How Do Side-Chain Changes Alter an Antibody's Predicted Fit to an HxlR-Family Regulator?

Target, a transcriptional regulator of the HxlR family (possibly one domain of it): MDDIKDKYNTSIELALELIGGKWKMIILWHLSKGTKRFNELRKLLPNITQKMLTQQLRELEKDKLITRKVYAEVPPRVEYSSTKLGDDLQNILIDISKWSNEYAEIHNIEIENY
Starting antibody, heavy-chain and light-chain variable domains: VH: EVQLVESGGGLVQPGGSLRLSCAASGFTNKNQRTHWVRQAPGKGLEWVGWISPKNGSTDYADSVKGRFTISADTSKNTAYLQMNSLRAEDTAVYYCARGDGDLEYWGQGTLVTVSS VL: DIQMTQSPSSLSASVGDRVTITCRASQDIRGWLAWYQQKPGKAPKLLIYSASSLQSGVPSRFSGSGSGTDFTLTISSLQPEDFATYYCQQQVTDRFTFGQGTKVEIK

Computed backbone of the complex, before any changes:
């Protein structure tokens, strides 16, 4: 939402600005599997609005975690890919997922899609 | 203690059928897919297919599609591999495995021999 | 499906040697690669996931690196218990594929 600042109280606060919120880690998870078009991402996040997805993608691009590429076609084809910086998060995201699966087992929470 | 135990392997003639079982115990994660992976004698690992415990969806390697069917009985924590129209090239040790996108847990394997 | 090609098919090395095994994917799998160790008569054991993350309980002499199409497994100082066959596996699709294996023999 806000621009990245020059100073943060803790490194976790910076992480929240970069990948926090409901959608950013989910988008990065899917893009870690390969390049996606906007509508492919919408299908993978069925409760997100088009406006919200657009906003989230813009913020991730501004923070250099993804790239947006426009191909000059009719109609234009737009693709999103994770950057090297975004890809560096893959191992972190997997470990968060493993932690969350353990939590879900202990608390009888159903995970619908692996 | 987490454990996977395969059973049902044996000798079968070409064209025959066999059903393998993968009994799970000690798992609290009910969301993990069960995978079947096979290994022909002296050869490498070959993924066979998976089943999702949640909705029963499956996918199969092209080499077995149409002949093998994976099913599960969640009340028994058991997955099954039904093998039909068996061929000599299906001879292998069959493993079941589970994990979170990785195959962290493996059974001991059960040998299936397809021979006249 | 994504083909995984390992090299070499086999190697012999002495205790204490640095051993490097390579794995190449037929298309970009980013960092979605696992390594397994299999000893004779045993099921495979997960060593490395996500190209470079060490599975719990695996000795630190094992490490993984790479992204895209080219990956390596390194054993920094080979031990007698490390003779085994090693497999890579792509995790980017739900239709898993394995490399053909690399047999490591101790002299």
């Amino acid at each position: 939402m806000d621009d990245i600042k020059d100073k943060y109280n803790t490194s976790i606060e910076l992480a929240l600005e970069l990948i926090g919120g409901k959608w950013k880690m989910i988008i990065l998870w899917h893009l870690s599997k390969g390049t996606k078009r906007f509508n492919e991402l919408r299908k993978l996040l069925p409760n997100i609005t088009q406006k919200m997805l657009t906003q989230q993608l813009r913020e991730l691009e501004k923070d250099k975690l993804i790239t947006r590429k426009v191909y000059a076609e009719v109609p234009p084809r737009v693709e999103y890919s994770s950057t090297k910086l975004g890809d560096d998060l893959q191992n972190i995201l997997i470990d968060i997922s493993k932690w969350s699966n353990e939590y879900a087992e202990i608390h009888n929470i159903e995970i619908e899609n692996y | 203690e987490v454990q996977l135990v395969e059973s049902g392997g044996g000798l079968v003639q070409p064209g025959g059928s066999l059903r393998l079982s993968c009994a799970a115990s000690g798992f609290t994660n009910k969301n993990q897919r069960t995978h079947w992976v096979r290994q022909a004698p002296g050869k490498g690992l070959e993924w066979v297919g998976w089943i999702s415990p949640k909705n029963g969806s499956t996918d199969y390697a092209d080499s077995v599609k149409g002949r093998f069917t994976i099913s599960a009985d969640t009340s028994k924590n058991t997955a099954y591999l039904q093998m039909n129209s068996l061929r000599a090239e299906d001879t292998a040790v069959y493993y079941c495995a589970r994990g979170d996108g990785d195959l962290e847990y493996w059974g001991q394997g059960t040998l299936v021999t397809v021979s006249s | 499906d994504i083909q995984m090609t390992q090299s070499p098919s086999s190697l012999s090395a002495s205790v204490g040697d640095r051993v490097t095994i390579t794995c190449r994917a037929s298309q970009d799998i980013r960092g979605w690669l696992a390594w397994y160790q299999q000893k004779p008569g045993k099921a495979p054991k997960l060593l490395i996931y996500s190209a470079s993350s060490l599975q719990s309980g695996v000795p630190s002499r094992f490490s993984g690196s790479g992204s895209g199409t080219d990956f390596t497994l390194t054993i920094s100082s080979l031990q007698p218990e490390d003779f085994a066959t090693y497999y890579c596996q792509q995790q980017v699709t739900d239709r898993f594929t394995f490399g053909q294996g690399t047999k490591v023999e101790i002299k």

Which part of the target does the antibody face? HxlR-family proteins are bacterial DNA-binding regulators. The light chain covers two helical stretches of the target, around Trp29 to Lys33 and Asp87 to Lys98. The heavy chain reaches the target's Glu105 and its tail, Asn108 to Tyr114. At the start, light-chain Trp32 packs among the target's Trp29, Lys33 and Ile94, while heavy-chain Lys54 and Asp102 pair with the target's Glu112 and Lys98. Residues are counted sequentially along each chain, not by an antibody numbering scheme. Everything here, structures and effects alike, comes from a prediction model rather than from measurement, and real binding may differ.

1. What happens when the third heavy-chain loop takes the replacement G99R? Computed binding stays about level, so the starting design remains the baseline. Heavy-chain Gly99 has no steady contact with the target. Arg99 comes near the target's Lys98, and two positive charges should repel, which may be why the longer side chain brings no benefit.

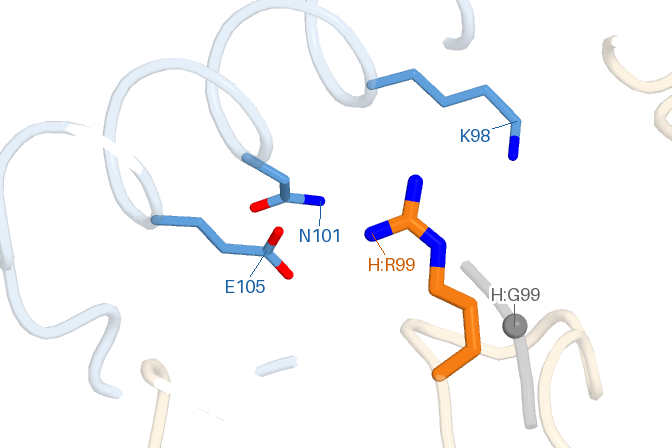
Heavy-chain G99R, with the old side chain in gray, the new one in orange and the target's Lys98, Asn101 and Glu105 in blue. In every panel, a dashed line is a polar contact in that particular model; some don't hold up in repeat predictions, and the text doesn't count them.

2. Can the first loop of each chain carry a larger greasy residue, through heavy-chain N29F and light-chain G31I together? Computed binding goes down, and the baseline stands. Heavy-chain Asn29 makes only marginal contact with the target's Asn101 and Glu105, whereas light-chain Gly31 gives a backbone hydrogen bond to the target's Gln90. The model finds no reliable placement for the new design, so its contacts cannot be read, nor can the two replacements be told apart. Added bulk at Gly31 is one possible cause.

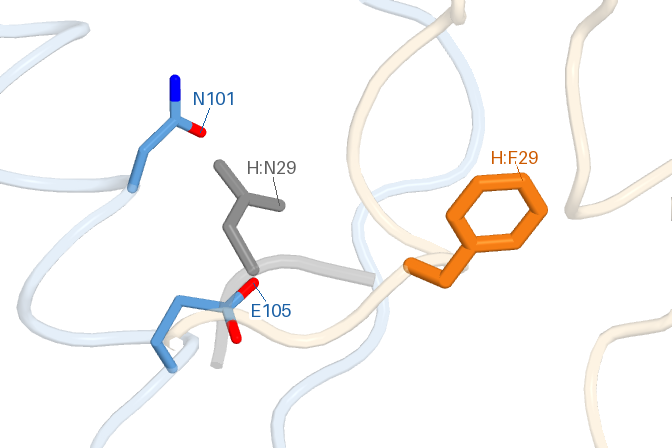
Heavy-chain N29F, laid onto the earlier design's pose, beside the target's Asn101 and Glu105.

3. What does a large aromatic ring do in the second light-chain loop, as S53Y? It sends computed binding down, and the starting design is still the baseline. Ser53 hydrogen-bonds to the target's Asn91. With Tyr53 the predicted placement is too uncertain to interpret; perhaps the small polar side chain suits this spot better than a bulky one.

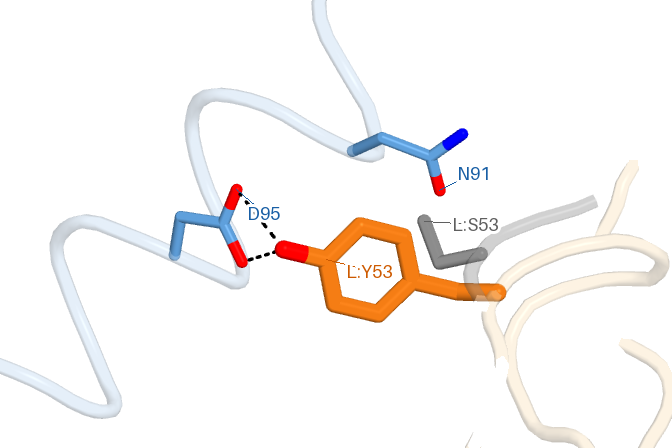
Light-chain S53Y beside the target's Asn91 and Asp95.

4. And the same exchange slightly earlier in that loop, S50Y? Computed binding goes up, and this design becomes the baseline. Light-chain Ser50 offers the target's Asn91 only a backbone hydrogen bond. Tyr50 keeps that bond and also packs on the target's Gln90, Asn91 and Ile94, while light-chain Gly31 loses its bond to Gln90. The broad ring probably covers surface that serine leaves bare.

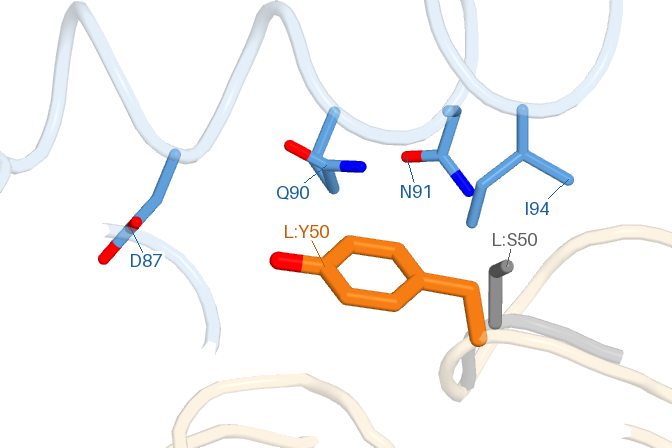
Light-chain S50Y beside the target's Asp87, Gln90, Asn91 and Ile94.

5. How does the new baseline respond to heavy-chain T28P with light-chain Y49F and Y50V? Computed binding drops by a wide margin, and the baseline is kept. Thr28 had bonded to and packed on the target's Glu105. Tyr49, a framework residue beside the second light-chain loop, had packed on Ile94 and Lys98 and hydrogen-bonded to Asp95, and Tyr50 had covered Gln90, Asn91 and Ile94. No trustworthy arrangement is predicted afterwards. Phenylalanine lacks tyrosine's hydroxyl and valine is smaller than tyrosine, but the blame cannot be divided among the three.

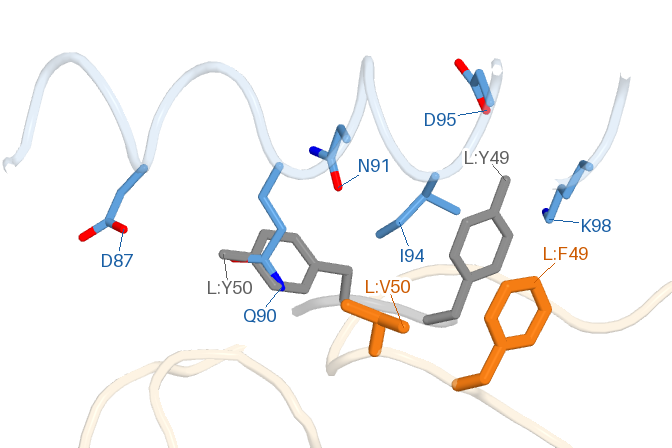
Light-chain Y50V and Y49F beside the target's Asp87, Gln90, Asn91, Ile94, Asp95 and Lys98.

6. What follows from pairing heavy-chain F27Q with light-chain V92F? Computed binding rises, and the pair is carried forward. Gln27, in the first heavy-chain loop, now packs on the target's Glu105, which Phe27 did not steadily touch. In the third light-chain loop, Phe92 keeps valine's packing on the target's Lys33 and adds a backbone hydrogen bond to it. Heavy-chain Lys30 and Asn31 also gain contacts with Glu105, Ile109 and Glu110. A larger aromatic surface over Lys33 may help, though the pair was tried only together.

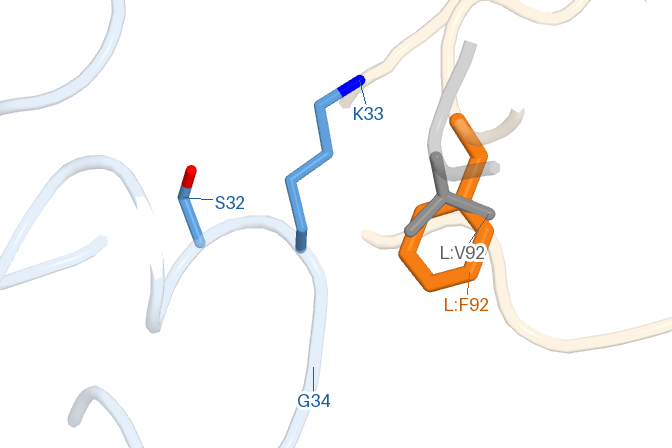
Light-chain V92F beside the target's Ser32, Lys33 and Gly34.

7. Does the heavy chain gain or lose from Q27F, N29Y and S52P at once? Computed binding goes up again, and this becomes the baseline. Phe27 packs on the target's Glu105 much as Gln27 did, and Tyr29 touches it as lightly as Asn29 had. The visible difference is in the second loop, where Pro52 and its neighbor Pro53 now pack on the target's Tyr114. Proline against an aromatic ring is a plausible source of the gain, but the replacements were not separated.

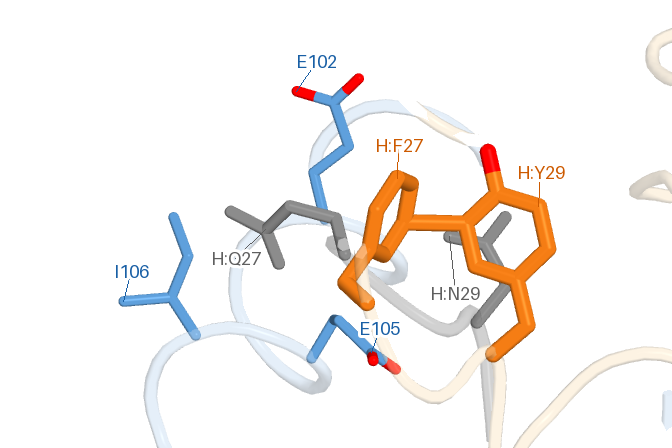
Heavy-chain Q27F and N29Y beside the target's Glu102, Glu105 and Ile106.

8. What if heavy-chain P52A and D100Y are joined by light-chain Y49F? Down goes computed binding, and the baseline does not move. Ala52 no longer reaches the target's Tyr114, and Pro53 lets go of it too. Tyr100, in the third heavy-chain loop, does pack on Tyr114 and bond to Glu105, so new contacts alone do not secure a gain. Light-chain Phe49 still packs on Ile94 and Lys98 but, without a hydroxyl, loses the hydrogen bond to Asp95. Any of these losses could matter.

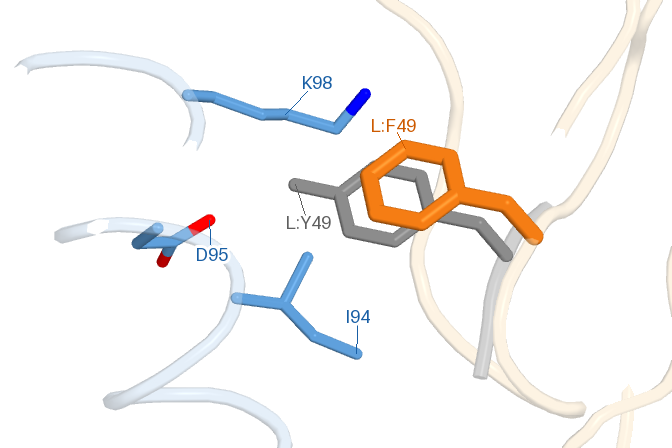
Light-chain Y49F beside the target's Ile94, Asp95 and Lys98.

9. Would a greasy heavy-chain residue, D100L, work alongside a small polar light-chain one, Y50S? Computed binding falls steeply, and the baseline remains. Leu100 packs on the target's Lys98, Asn101 and Tyr114 but gives up aspartate's hydrogen bond to Asn101. Ser50 bonds to Gln90 and Asn91, yet no longer packs on Ile94. The whole antibody also shifts on the target, so the fall cannot be pinned to either replacement; the lost aromatic surface is one candidate.

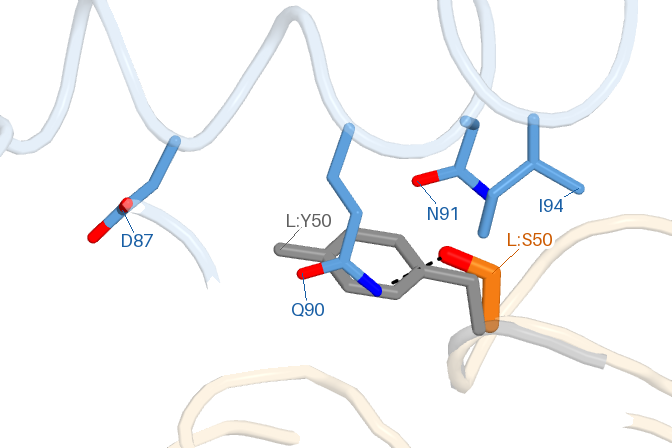
Light-chain Y50S beside the target's Asp87, Gln90, Asn91 and Ile94.

10. Can a positive charge in the first heavy-chain loop, Y29R, combine with a smaller, uncharged residue in the third, D100T? Computed binding is essentially unchanged, and the baseline is retained. Arg29 forms a salt bridge with the target's Glu102, as opposite charges should allow. Thr100 packs on Tyr114 but loses aspartate's hydrogen bond to Asn101. Gains and losses may offset each other, although the contacts do not prove it.

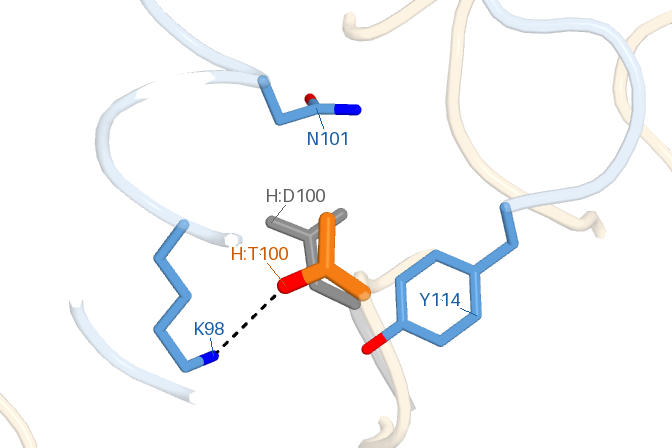
Heavy-chain D100T beside the target's Lys98, Asn101 and Tyr114.

11. What do T28L and Q32H do together in the first heavy-chain loop? They take computed binding up, and the design carrying them is the new baseline. Thr28 had hydrogen-bonded to the target's Glu105; Leu28 bonds to it through its backbone and packs on Glu105 and Asn108. His32 hydrogen-bonds to Glu105, where Gln32 had no steady contact. Nearby, heavy-chain Asn31 and Arg33 now bond to Asn113, while Pro53 leaves Tyr114. Greasy contact beside a polar partner for Glu105 may explain the rise, with credit shared.

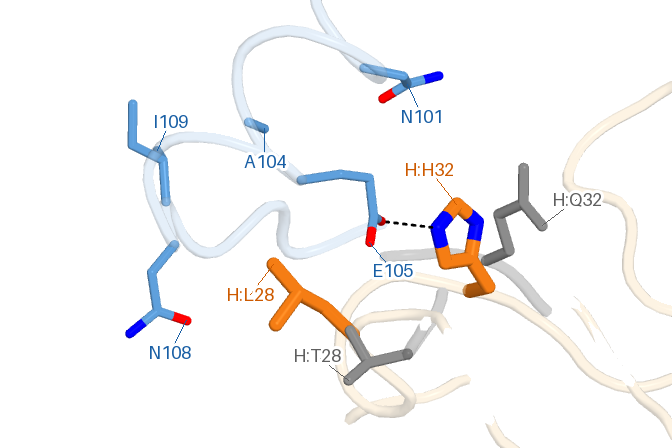
Heavy-chain T28L and Q32H beside the target's Asn101, Ala104, Glu105, Asn108 and Ile109.

12. How does that baseline take heavy-chain L28F with light-chain Y49A and F92Y? Computed binding falls far, and the baseline holds. Phe28 still packs, now on the target's Asn108, Ile109 and Glu110, and Tyr92 stays on Lys33 with added hydrogen bonds. Ala49, however, has no steady contact where Tyr49 had met Ile94, Lys98 and Asp95. Heavy-chain Arg33 also loses its bonds to the target's tail. The missing ring at position 49 is a likely contributor, not a proven one.

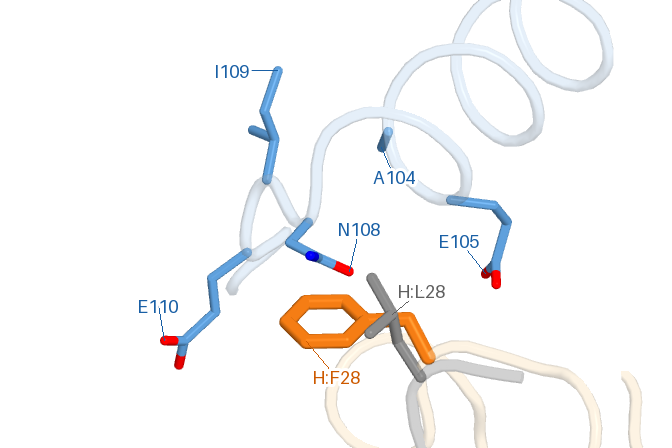
Heavy-chain L28F beside the target's Ala104, Glu105, Asn108, Ile109 and Glu110.

13. What comes of heavy-chain D100Y with light-chain R30P and Y49F? A lower computed binding, so the baseline stays. Light-chain Arg30 had a salt bridge with the target's Asp87 and a hydrogen bond to Ser82; uncharged Pro30 can supply neither. Phe49 again packs without bonding to Asp95. Tyr100 gains packing on Asn101 and Tyr114, but heavy-chain Asn31 and Arg33 lose bonds to the tail. Loss of charge pairing at position 30 probably hurts, though three replacements share the result.

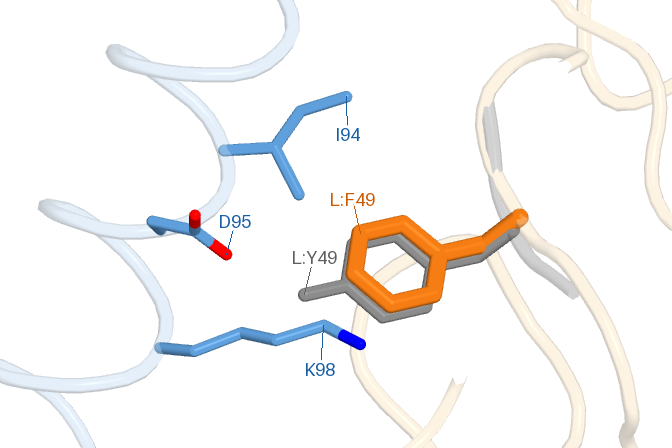
Light-chain Y49F, in this later design, beside the target's Ile94, Asp95 and Lys98.

14. Does adding a hydroxyl to the first heavy-chain loop, as F27Y, matter? Computed binding hardly changes, and the baseline is kept. Both Phe27 and Tyr27 only graze the target's Glu105. With so little contact before or after, a near-neutral result is unsurprising.

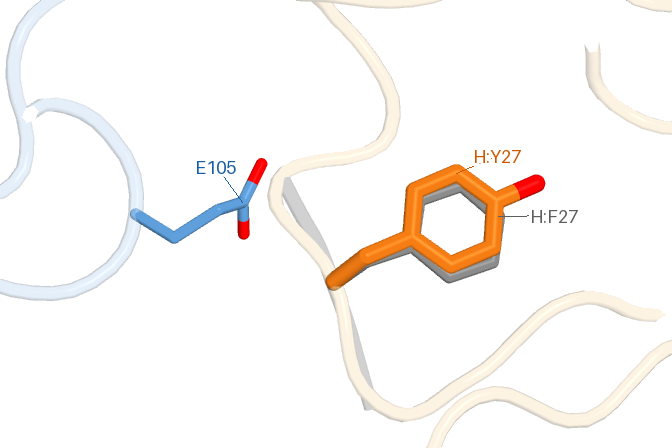
Heavy-chain F27Y beside the target's Glu105.

15. What if heavy-chain positions 32 and 52 become polar and uncharged, through H32Q and P52S? Computed binding goes down, leaving the baseline in place. Gln32 loses histidine's hydrogen bond to the target's Glu105. Pro52 had only a faint contact with Asn113, and Ser52 has none that lasts. Heavy-chain Leu28 and Asn31 also give up packing on Asn108 and Glu110. The lost bond to Glu105 is the clearest direct change, but the two replacements remain entangled.

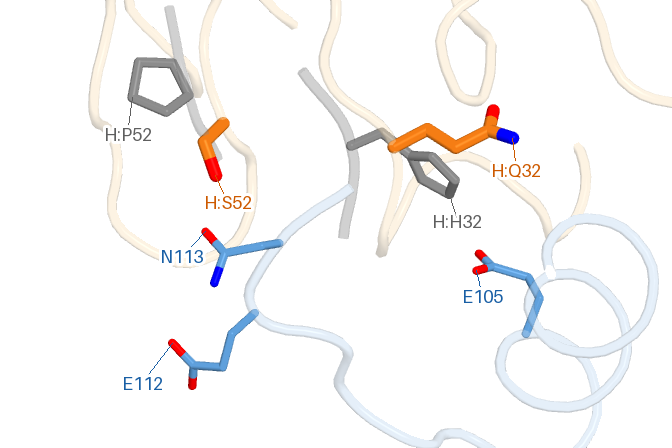
Heavy-chain H32Q and P52S beside the target's Glu105, Glu112 and Asn113.

16. Are the hydroxyls of two neighboring light-chain tyrosines needed, as tested by Y49F and Y50F? Computed binding declines, and the baseline is unchanged. Phe50 packs on the target's Gln90, Asn91 and Ile94 just as Tyr50 did. Phe49 keeps its packing on Ile94 and Lys98 but loses the hydrogen bond to Asp95. That loss is the likelier reason, although the pair does not isolate it.

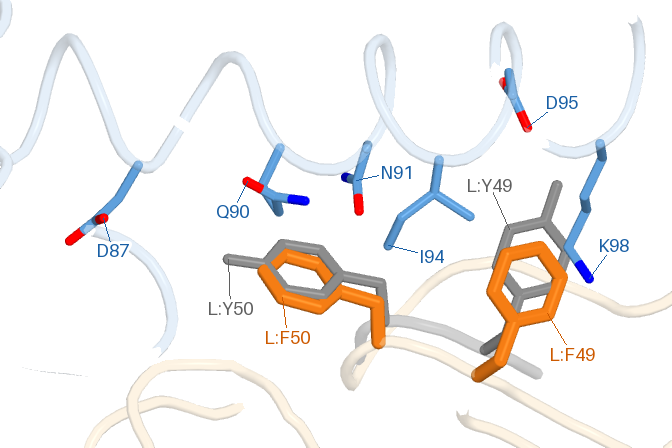
Light-chain Y50F and Y49F beside the target's Asp87, Gln90, Asn91, Ile94, Asp95 and Lys98.

17. Can a flexible, greasy side chain stand in at the same framework position, as Y49M alone? Computed binding goes down, and the baseline survives. Met49 still packs on the target's Lys98, but the packing on Ile94 and the hydrogen bond to Asp95 disappear. With no other replacement involved, the result points to tyrosine's mix of ring and hydroxyl as the better match here.

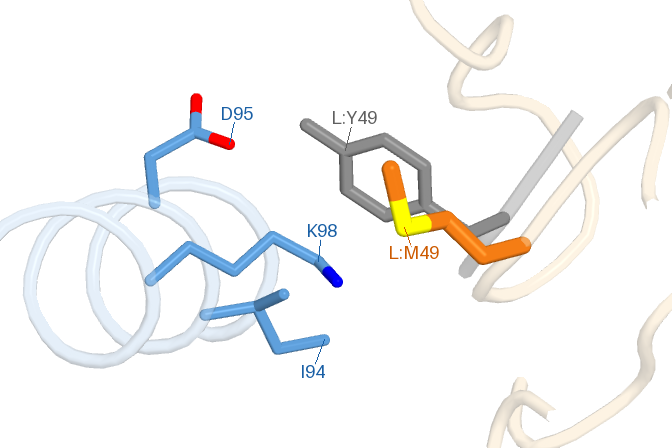
Light-chain Y49M beside the target's Ile94, Asp95 and Lys98.

18. What happens when light-chain R30W, Y49F and F92V arrive together? Computed binding plunges, and the baseline stays as it was. Trp30 packs on the target's Lys33 and Gly34 but forfeits arginine's salt bridge with Asp87 and bond to Ser82. Phe49 loses its bond to Asp95, and Val92 keeps Lys33 but not Gly34. Lost charge, polarity and aromatic surface may all contribute, in unknown shares.

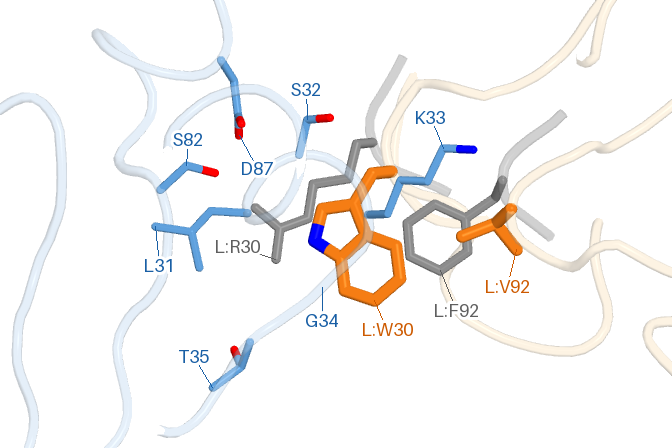
Light-chain R30W and F92V beside the target's Leu31, Ser32, Lys33, Gly34, Thr35, Ser82 and Asp87.

Which design finishes best? It is the one that gained T28L and Q32H, which also carries heavy-chain N29Y and S52P and light-chain S50Y and V92F. Its computed binding is far above the starting design's.

Best design, heavy chain and light chain: VH: EVQLVESGGGLVQPGGSLRLSCAASGFLYKNHRTHWVRQAPGKGLEWVGWIPPKNGSTDYADSVKGRFTISADTSKNTAYLQMNSLRAEDTAVYYCARGDGDLEYWGQGTLVTVSS VL: DIQMTQSPSSLSASVGDRVTITCRASQDIRGWLAWYQQKPGKAPKLLIYYASSLQSGVPSRFSGSGSGTDFTLTISSLQPEDFATYYCQQQFTDRFTFGQGTKVEIK

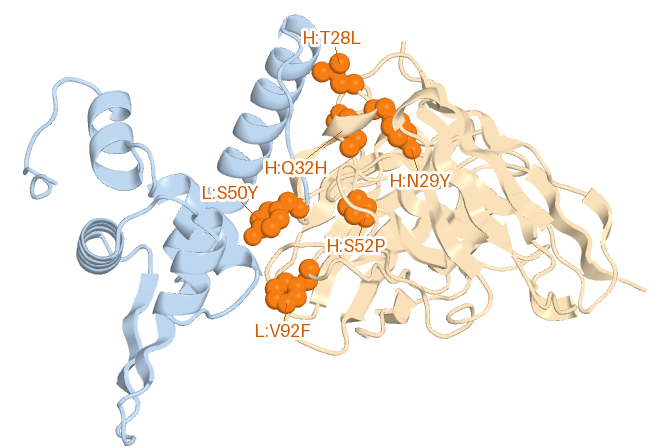
The whole final complex, with the target in pale blue, the antibody in pale orange and the side chains that differ from the start as orange spheres.

What, then, does this target want from a binder? On the light chain, the predictions favor tyrosine at position 49, packing on the target's Ile94 and Lys98 and bonding to Asp95; every design that replaced it fell, though only methionine was tried alone. Position 50 favors a broad aromatic ring over Gln90, Asn91 and Ile94, a gain seen with tyrosine alone. Arginine at 30 suits Asp87, and phenylalanine at 92 suits Lys33, but both lessons rest on combined replacements. Position 53 is better left small than made tyrosine.

On the heavy chain, leucine at 28 and histidine at 32 appear to suit Glu105, with proline at 52 also favored, all from combinations. Positions 27 and 29 seem more tolerant. Aspartate at 100 is the safer choice: tyrosine and leucine appeared only in designs that fell, and threonine in one that held level. The predictions also advise against extra positive charge near Lys98, which brought no gain, and against trading the light chain's Asp95 or Asp87 partners for purely greasy contact.